# Tuning a nanobody against a TfoX family protein

A glutamate on a strand of the target, a TfoX family protein from Sphingobacterium, meets the starting nanobody with both its backbone and its side chain. A helix and an acidic loop complete the site. All structures and effects on binding described here are computed predictions rather than laboratory measurements.

Target sequence: MAYNNELVNRVRERLSLEDNMEVEEKKMFSGLSFLVNGKMCINISHDNLMCRYNAELEDEVSGKKGFLPMMMKGKQLKGYCYVEPSGFQKSDDFEYWIKTCLDYNPSAKASKKKM

Starting nanobody: QVQLVESGGGLVQAGGSLRLSCAASESIDDTYFMGWFRQAPGPEREFVATISWLNGRTYYRNSVKGRFTISRDNAKNTVYLQMNNMKPEDTAVYYCAAKRFGIGTGEPWKNYWGQGTQVTVSS

Co-folded model of the target and the binder:
């Protein structure tokens, strides 16, 4: 199984409360991504959230329960993380991560690898 | 292409009740949320209540919890908003919304809006 359907539905329910936002769901990264206004915002990978966040918030974000840094070529890719289930079981914690991703999203750019 | 038709708006005294209805022109299935947003004079439309067609789960704006109830009639493709103990601050144009999510293929969610129905609460 590539992603937890209950978690996907939980994200759908939360995003449905937003006014006038373009949402796409794509199968990506062996999971399901929510693209908001054309930019990847949140992904569900197995039982984890994968989040994009403002890298300037690193000190705050990296101290949250369930935070796992995303590593690329031996370095942390700041501005991306995984969050384990312990980090979003409570409603307030789930809201924190969704809001963190949505708050960053207007500033996000479409990611493309350089050749 | 979904069209939404609201009804049930009007004038009510503070403490009174109204019931809004919104009928969809097409069958609504498990890929939809339906609900209500409202706009008082001002720039932003605010969330009021939604219901998931998949599992019937409901969500409410904090200021209406305990006073408003969203419900559905699947056979009629209709959502209702029962508004009790109404307050002047509930005065707004109420818009029905339907949101259809795509499942895993890159299809955008589709958003449908009604024309709006005026609700006015006099003190």
């Amino acid at each position: 199984m590539a992603y937890n359907n209950e978690l996907v539905n939980r994200v759908r329910e939360r995003l449905s409360l937003e006014d006038n936002m373009e949402v796409e769901e794509k199968k990506m990264f062996s999971g399901l991504s929510f693209l908001v206004n054309g930019k990847m915002c949140i992904n569900i990978s197995h039982d984890n959230l994968m989040c994009r966040y403002n890298a300037e918030l690193e000190d705050e974000v990296s101290g949250k329960k369930g935070f796992l840094p995303m590593m690329m070529k031996g370095k942390q890719l700041k501005g991306y993380c995984y969050v384990e289930p312990s980090g979003f079981q409570k409603s307030d914690d789930f809201e924190y991560w969704i809001k963190t991703c949505l708050d960053y999203n207007p500033s996000a750019k479409a990611s493309k690898k350089k050749m | 292409q979904v069209q939404l038709v609201e009804s049930g708006g009007g004038l009510v005294q503070a403490g009174g009740s109204l019931r809004l209805s919104c009928a969809a022109s097409e069958s609504i299935d498990d890929t939809y949320f339906m609900g209500w947003f409202r706009q008082a004079p001002g720039p932003e439309r605010e969330f009021v209540a939604t219901i998931s067609w998949l599992n019937g789960r409901t969500y409410y704006r904090n200021s209406v919890k305990g006073r408003f109830t969203i419900s559905r009639d699947n056979a009629k493709n209709t959502v209702y908003l029962q508004m009790n103990n109404m307050k002047p601050e509930d005065t707004a144009v109420y818009y029905c919304a339907a949101k259809r999510f795509g499942i895993g293929t890159g299809e955008p969610w589709k958003n449908y809006w009604g024309q709006g129905t005026q609700v006015t609460v006099s003190s």

Numbering runs sequentially along each chain, without an antibody scheme. The glutamate is the target's Glu25, held by the binder's CDR3 loop. The binder's CDR1 and CDR2 face the target helix around Glu13, while its framework covers the target's Leu17 and Asp19. Each variant changes the binder and is compared with the running best, initially the starting nanobody.

## Arginine in place of Phe33, serine in place of Tyr59

Q: Does this variant show enhanced predicted affinity over the running best?

A: No, greatly diminished. In CDR1, Phe33 rests against the target's Arg12, Glu13 and Ser16, whereas arginine keeps only Glu13, forming a salt bridge. In CDR2, serine loses tyrosine's hydrogen bond to the target's Glu13 and its contact with Leu17. The salt bridge may not repay the lost packing, but either change could be responsible.

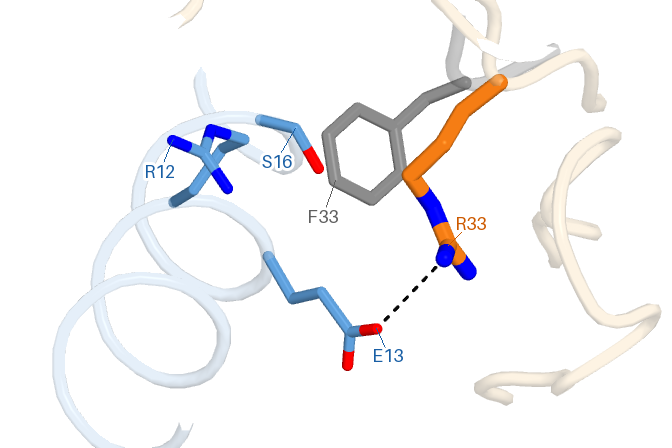
Arginine in place of Phe33 near Arg12, Glu13 and Ser16, with the old side chain gray, the new one orange and target residues blue. These views use one predicted model apiece and draw its polar contacts as dashes; the text follows the consensus of the predictions, so the two can differ.

## Serine in place of Thr50, asparagine in place of Lys99

Q: What do these changes do to predicted affinity?

A: They lower it sharply. Thr50 in CDR2 only grazes the target's Ser16 and Leu17, while Lys99 in CDR3 hydrogen-bonds to the target's Glu18 backbone. Asparagine may be too short for that bond, but the variant cannot be placed reliably, so the cause is uncertain.

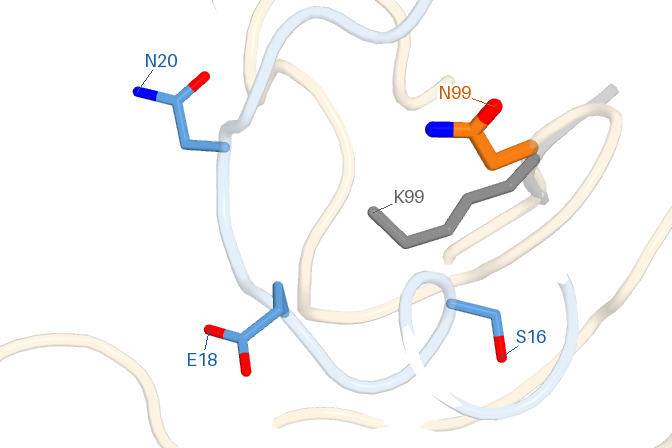
Asparagine in place of Lys99, laid onto the earlier pose, near the target's Ser16, Glu18 and Asn20.

## Serine in place of Asn55, tryptophan in place of Thr105

Q: Is this variant worth synthesizing for tighter binding?

A: No, it is predicted to bind far worse. Asn55 in CDR2 hydrogen-bonds to the target's Glu13, and Thr105 in CDR3 pairs its backbone with the target's Glu25. Serine might fall short, or tryptophan might crowd the strand; no dependable pose emerges to settle it.

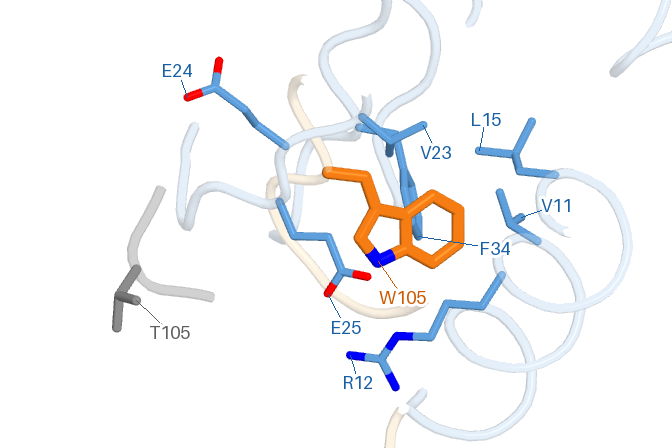
Tryptophan in place of Thr105, laid onto the earlier pose, near the target's Arg12, Val23, Glu25 and Phe34.

## Valine in place of Phe33

Q: Does the valine variant show enhanced predicted affinity?

A: Yes, enhanced, and it becomes the running best. Valine gives up the ring's packing on the target helix and merely brushes Ser16. Elsewhere, the binder's Arg45 gains a salt bridge to the target's Asp19, and its Lys99 and Phe101 gain contacts with Ser16. A compact, nonpolar side chain may let these neighbors settle closer.

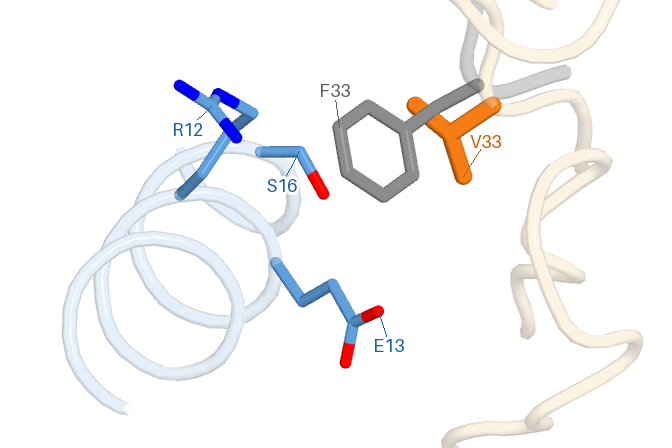
Valine in place of Phe33, beside the target's Arg12, Glu13 and Ser16.

## Leucine in place of Tyr59

Q: What does leucine do to predicted affinity?

A: Nothing meaningful, so tyrosine stays. Leucine loses the hydrogen bond to the target's Glu13 but still lies against Glu13 and Leu17. Covering this patch seems to matter more than the hydroxyl, consistent with the poor showing of the earlier variant containing Ser59.

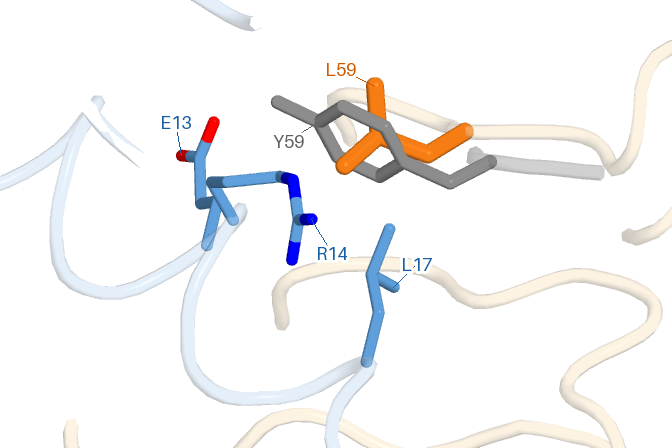
Leucine in place of Tyr59, beside the target's Glu13, Arg14 and Leu17.

## Leucine in place of Phe101

Q: Is this variant worth synthesizing for tighter binding?

A: No, it is expected to bind worse. Phe101 in CDR3 covers the target's Arg12 and Ser16; leucine reaches only Arg12. The binder's Arg57 also loses its salt bridge to the target's Glu6. A flat ring probably fits against this helix better than a branched chain.

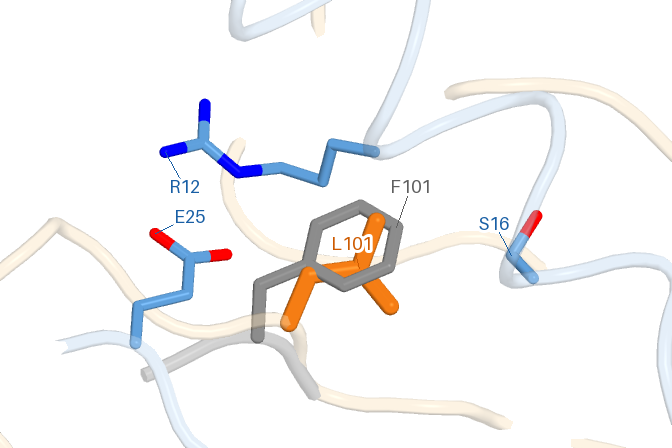
Leucine in place of Phe101, near the target's Arg12, Ser16 and Glu25.

## Proline in place of Gly102, phenylalanine in place of Pro108

Q: Does this variant show enhanced predicted affinity?

A: Yes, enhanced, and both CDR3 changes carry forward. Pro102 presses against the target's Glu25, which glycine hardly reached. Phe108 extends the old contact with the target's Glu24 to Glu22. The binder's backbone bonds to Glu25 also shift, leaving Ile103 and Gly104 and appearing at Glu107. Loop stiffening and broader packing could both contribute.

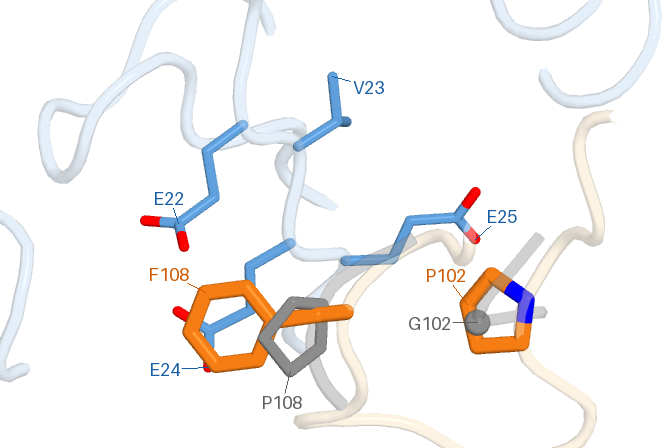
Proline in place of Gly102 and phenylalanine in place of Pro108, along the target's Glu22 to Glu25.

## Serine in place of Thr105

Q: What does serine do to predicted affinity?

A: It raises it, giving a new running best. Both residues touch the target's Lys27 and hydrogen-bond to its backbone, so the contacts do not explain the gain. Removing threonine's methyl group may simply ease the loop's fit.

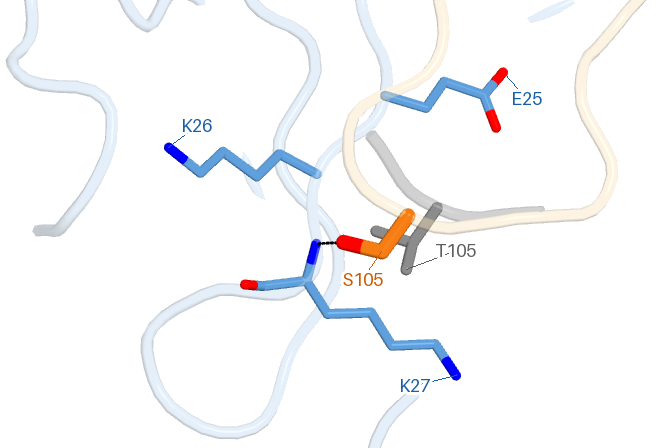
Serine in place of Thr105, beside the target's Glu25, Lys26 and Lys27.

## Proline in place of Phe108

Q: Is this reversion worth synthesizing for tighter binding?

A: No, it is predicted to bind far worse. Proline keeps the target's Glu24 but loses Glu22, and the binder's Pro102 loses its hold on the target's Arg12 and Glu25. This single change shows that Phe108 matters in the current loop, perhaps because its ring covers the glutamates' carbon stems and steadies CDR3.

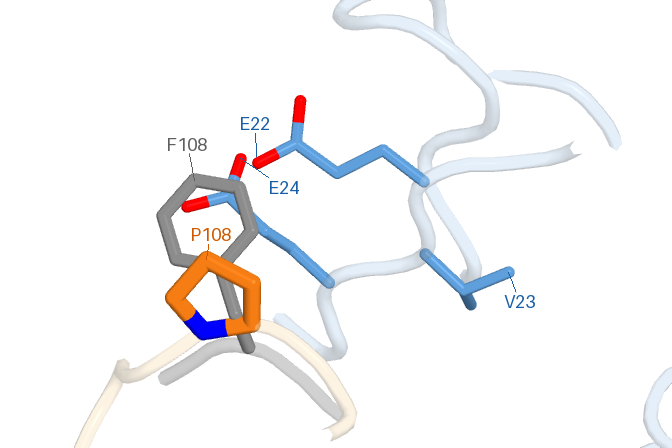
Proline in place of Phe108, beside the target's Glu22, Val23 and Glu24.

## Glutamate in place of Ser105

Q: Does the glutamate variant show enhanced predicted affinity?

A: No, diminished. Glutamate still touches the target's Lys27, but loses serine's hydrogen bond to that backbone and forms no salt bridge. A long, charged side chain seems to suit this spot less well than a short, neutral one, despite the nearby lysine.

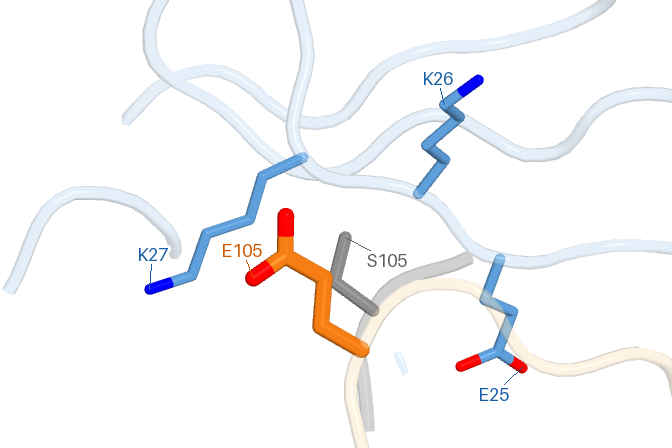
Glutamate in place of Ser105, beside the target's Glu25, Lys26 and Lys27.

## Serine in place of Glu107

Q: What does this change do to predicted affinity?

A: Affinity holds steady in the model, and glutamate stays. Either residue pairs with the target's Glu25 through the backbone, which may explain the tolerance. The binder's Ser105 and Gly106 lose their strand contacts without evident cost, so no one of those bonds appears indispensable.

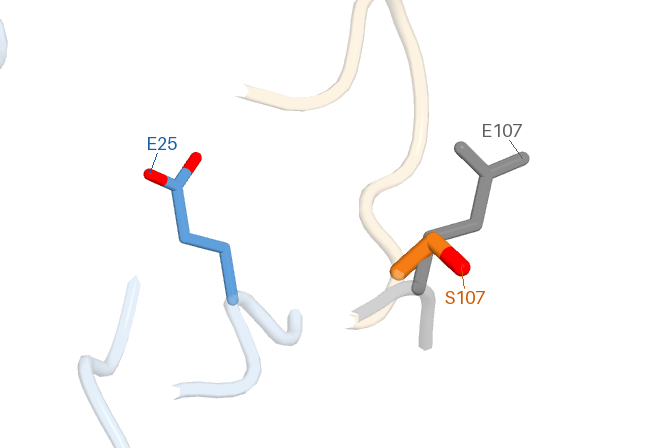
Serine in place of Glu107, beside the target's Glu25.

## Threonine in place of Val33, isoleucine in place of Gly106

Q: Is this variant worth synthesizing for tighter binding?

A: No, it is expected to bind far worse. Threonine loosens the contact valine now makes with the target's Ser16. Isoleucine loses glycine's backbone bond to the target's Glu25, and the binder's Glu107 ends up near the like-charged target Glu24. A branched side chain may distort CDR3, though threonine could share the blame.

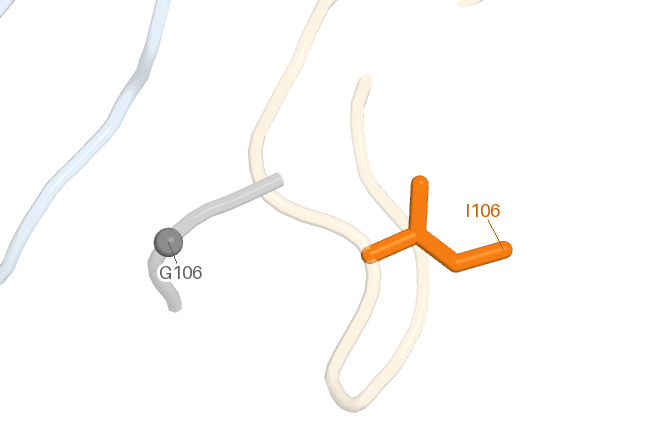
Isoleucine in place of Gly106, with the old binder laid onto the new pose and no target residue close enough to draw.

## Glutamine in place of Lys99

Q: Does the glutamine variant show enhanced predicted affinity?

A: No, greatly diminished. Lysine hydrogen-bonds to the backbone of the target's Ser16 and Glu18. With glutamine, the binder adopts a different pose, and this residue meets the target's Met28, Phe29 and Ser30 instead. A positive charge probably anchors the original pose, since a helix end exposes backbone oxygens that welcome one.

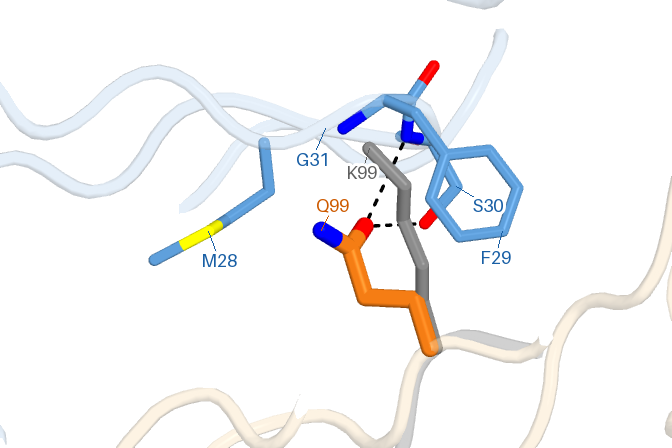
Glutamine in place of Lys99, with the old binder laid onto the new pose, near the target's Met28, Phe29 and Ser30.

## Isoleucine in place of Pro102, aspartate in place of Gly104

Q: What do these changes do to predicted affinity?

A: They lower it. Isoleucine loses proline's backbone bond to the target's Arg12 and most of its contact with Glu25. Aspartate, unlike glycine, bonds to the backbone of the target's Glu25 and Lys27, but the binder's Ser105 lets go of Lys27. The loop seems to trade contacts unprofitably, and neither change can be singled out.

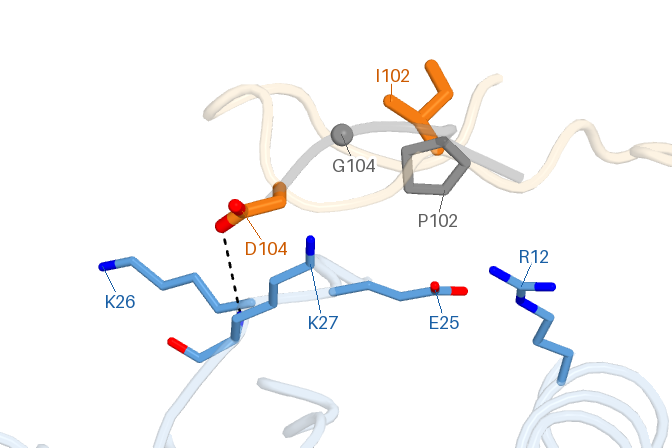
Isoleucine in place of Pro102 and aspartate in place of Gly104, near the target's Arg12, Glu25 and Lys27.

## Alanine in place of Phe101, arginine in place of Gly106

Q: Is this variant worth synthesizing for tighter binding?

A: No, it is predicted to bind far worse. Alanine still touches the target's Arg12, but offers much less surface than the ring. Arginine loses glycine's backbone bond to the target's Glu25 and finds no lasting partner on the acidic strand. Both changes plausibly hurt.

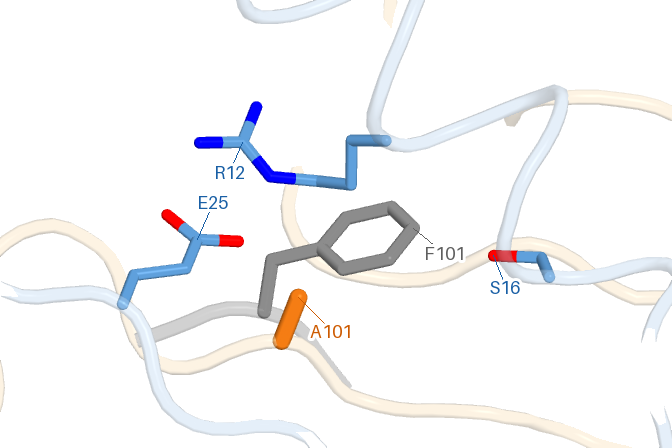
Alanine in place of Phe101, near the target's Arg12, Ser16 and Glu25.

## Asparagine in place of Ser105

Q: Does the asparagine variant show enhanced predicted affinity?

A: No, comparable, so serine stays. Asparagine keeps both the packing against the target's Lys27 and the hydrogen bond to its backbone. Together with the threonine and glutamate results, this suggests a preference for short, neutral, polar side chains that do not branch next to the backbone.

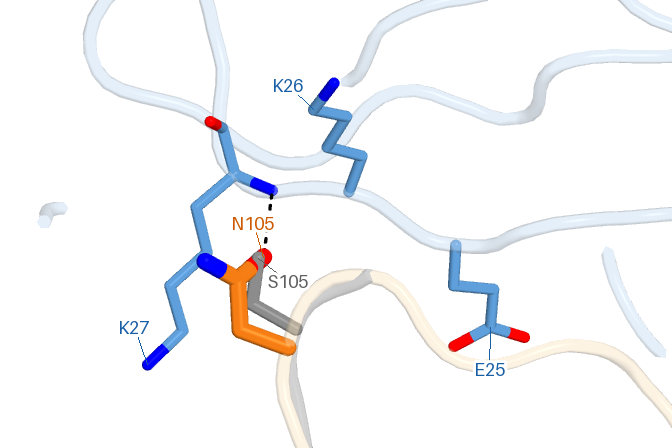
Asparagine in place of Ser105, beside the target's Glu25, Lys26 and Lys27.

## Aspartate in place of Gly106, glycine in place of Phe108

Q: What do these changes do to predicted affinity?

A: They lower it. Aspartate loses the backbone bond to the target's Glu25, as isoleucine and arginine did. Glycine gives up the ring's cover of the target's Glu22 and Glu24, and the binder's Glu107 again approaches Glu24. Lost packing and charge repulsion may both contribute.

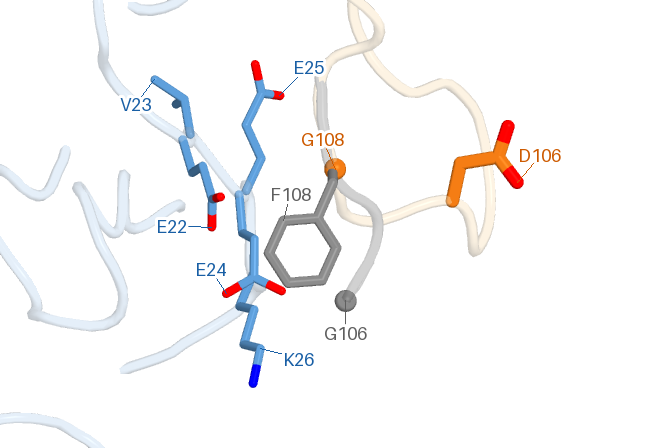
Aspartate in place of Gly106 and glycine in place of Phe108, along the target's Glu22 to Lys26.

## Arginine in place of Lys99

Q: Is this variant worth synthesizing for tighter binding?

A: Probably not; predicted binding looks unchanged, and lysine stays. Arginine preserves the packing on the target's Ser16 and the bonds to the Ser16 and Glu18 backbone. Set beside glutamine, it supports the inference that this position needs a long, positively charged side chain.

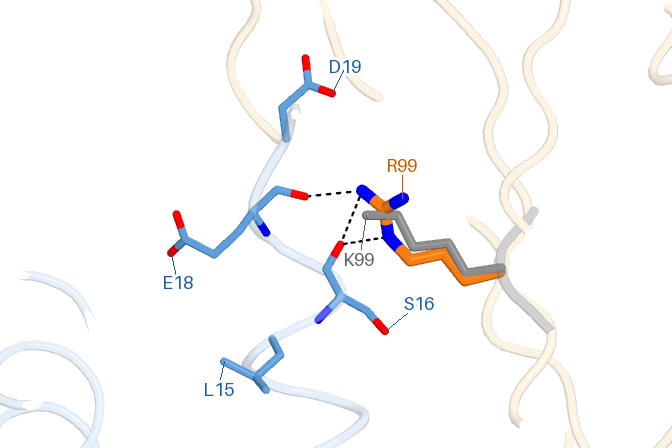
Arginine in place of Lys99, near the target's Leu15, Ser16, Glu18 and Asp19.

## The resulting design

The overall best carries Val33, Pro102, Ser105 and Phe108. It is predicted to bind far better than the starting nanobody, with a confidently modelled interface.

Final nanobody: QVQLVESGGGLVQAGGSLRLSCAASESIDDTYVMGWFRQAPGPEREFVATISWLNGRTYYRNSVKGRFTISRDNAKNTVYLQMNNMKPEDTAVYYCAAKRFPIGSGEFWKNYWGQGTQVTVSS

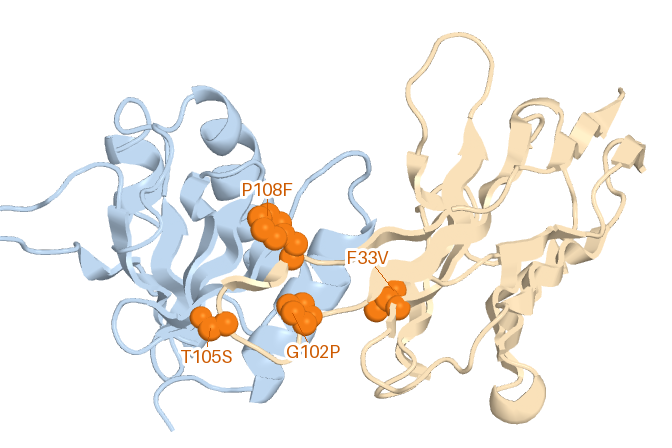
The final complex, with the target pale blue, the binder pale orange and the side chains that differ from the start as orange spheres.

## What this target wants

Along the target helix, the predictions favor a compact, nonpolar residue at binder position 33, an aromatic ring at 101 against Arg12, and tyrosine or leucine at 59 over Glu13 and Leu17. Where the helix ends, they favor lysine or arginine at binder position 99.

Along the target strand, they favor phenylalanine at binder position 108 over Glu22 and Glu24, serine or asparagine at 105 beside Lys27, and backbone pairing with Glu25. The binder's Pro102 and Gly106 look worth keeping, although neither is changed alone. Its Trp109 bridges helix and strand, and its Arg57 and Arg45 pair with target acids, but these positions remain untested.

The predictions disfavor neutralizing binder position 99, shrinking 101 or 108, and placing glutamate at 105. They also caution against adding a side chain at 106, since every variant that does so is predicted to bind worse.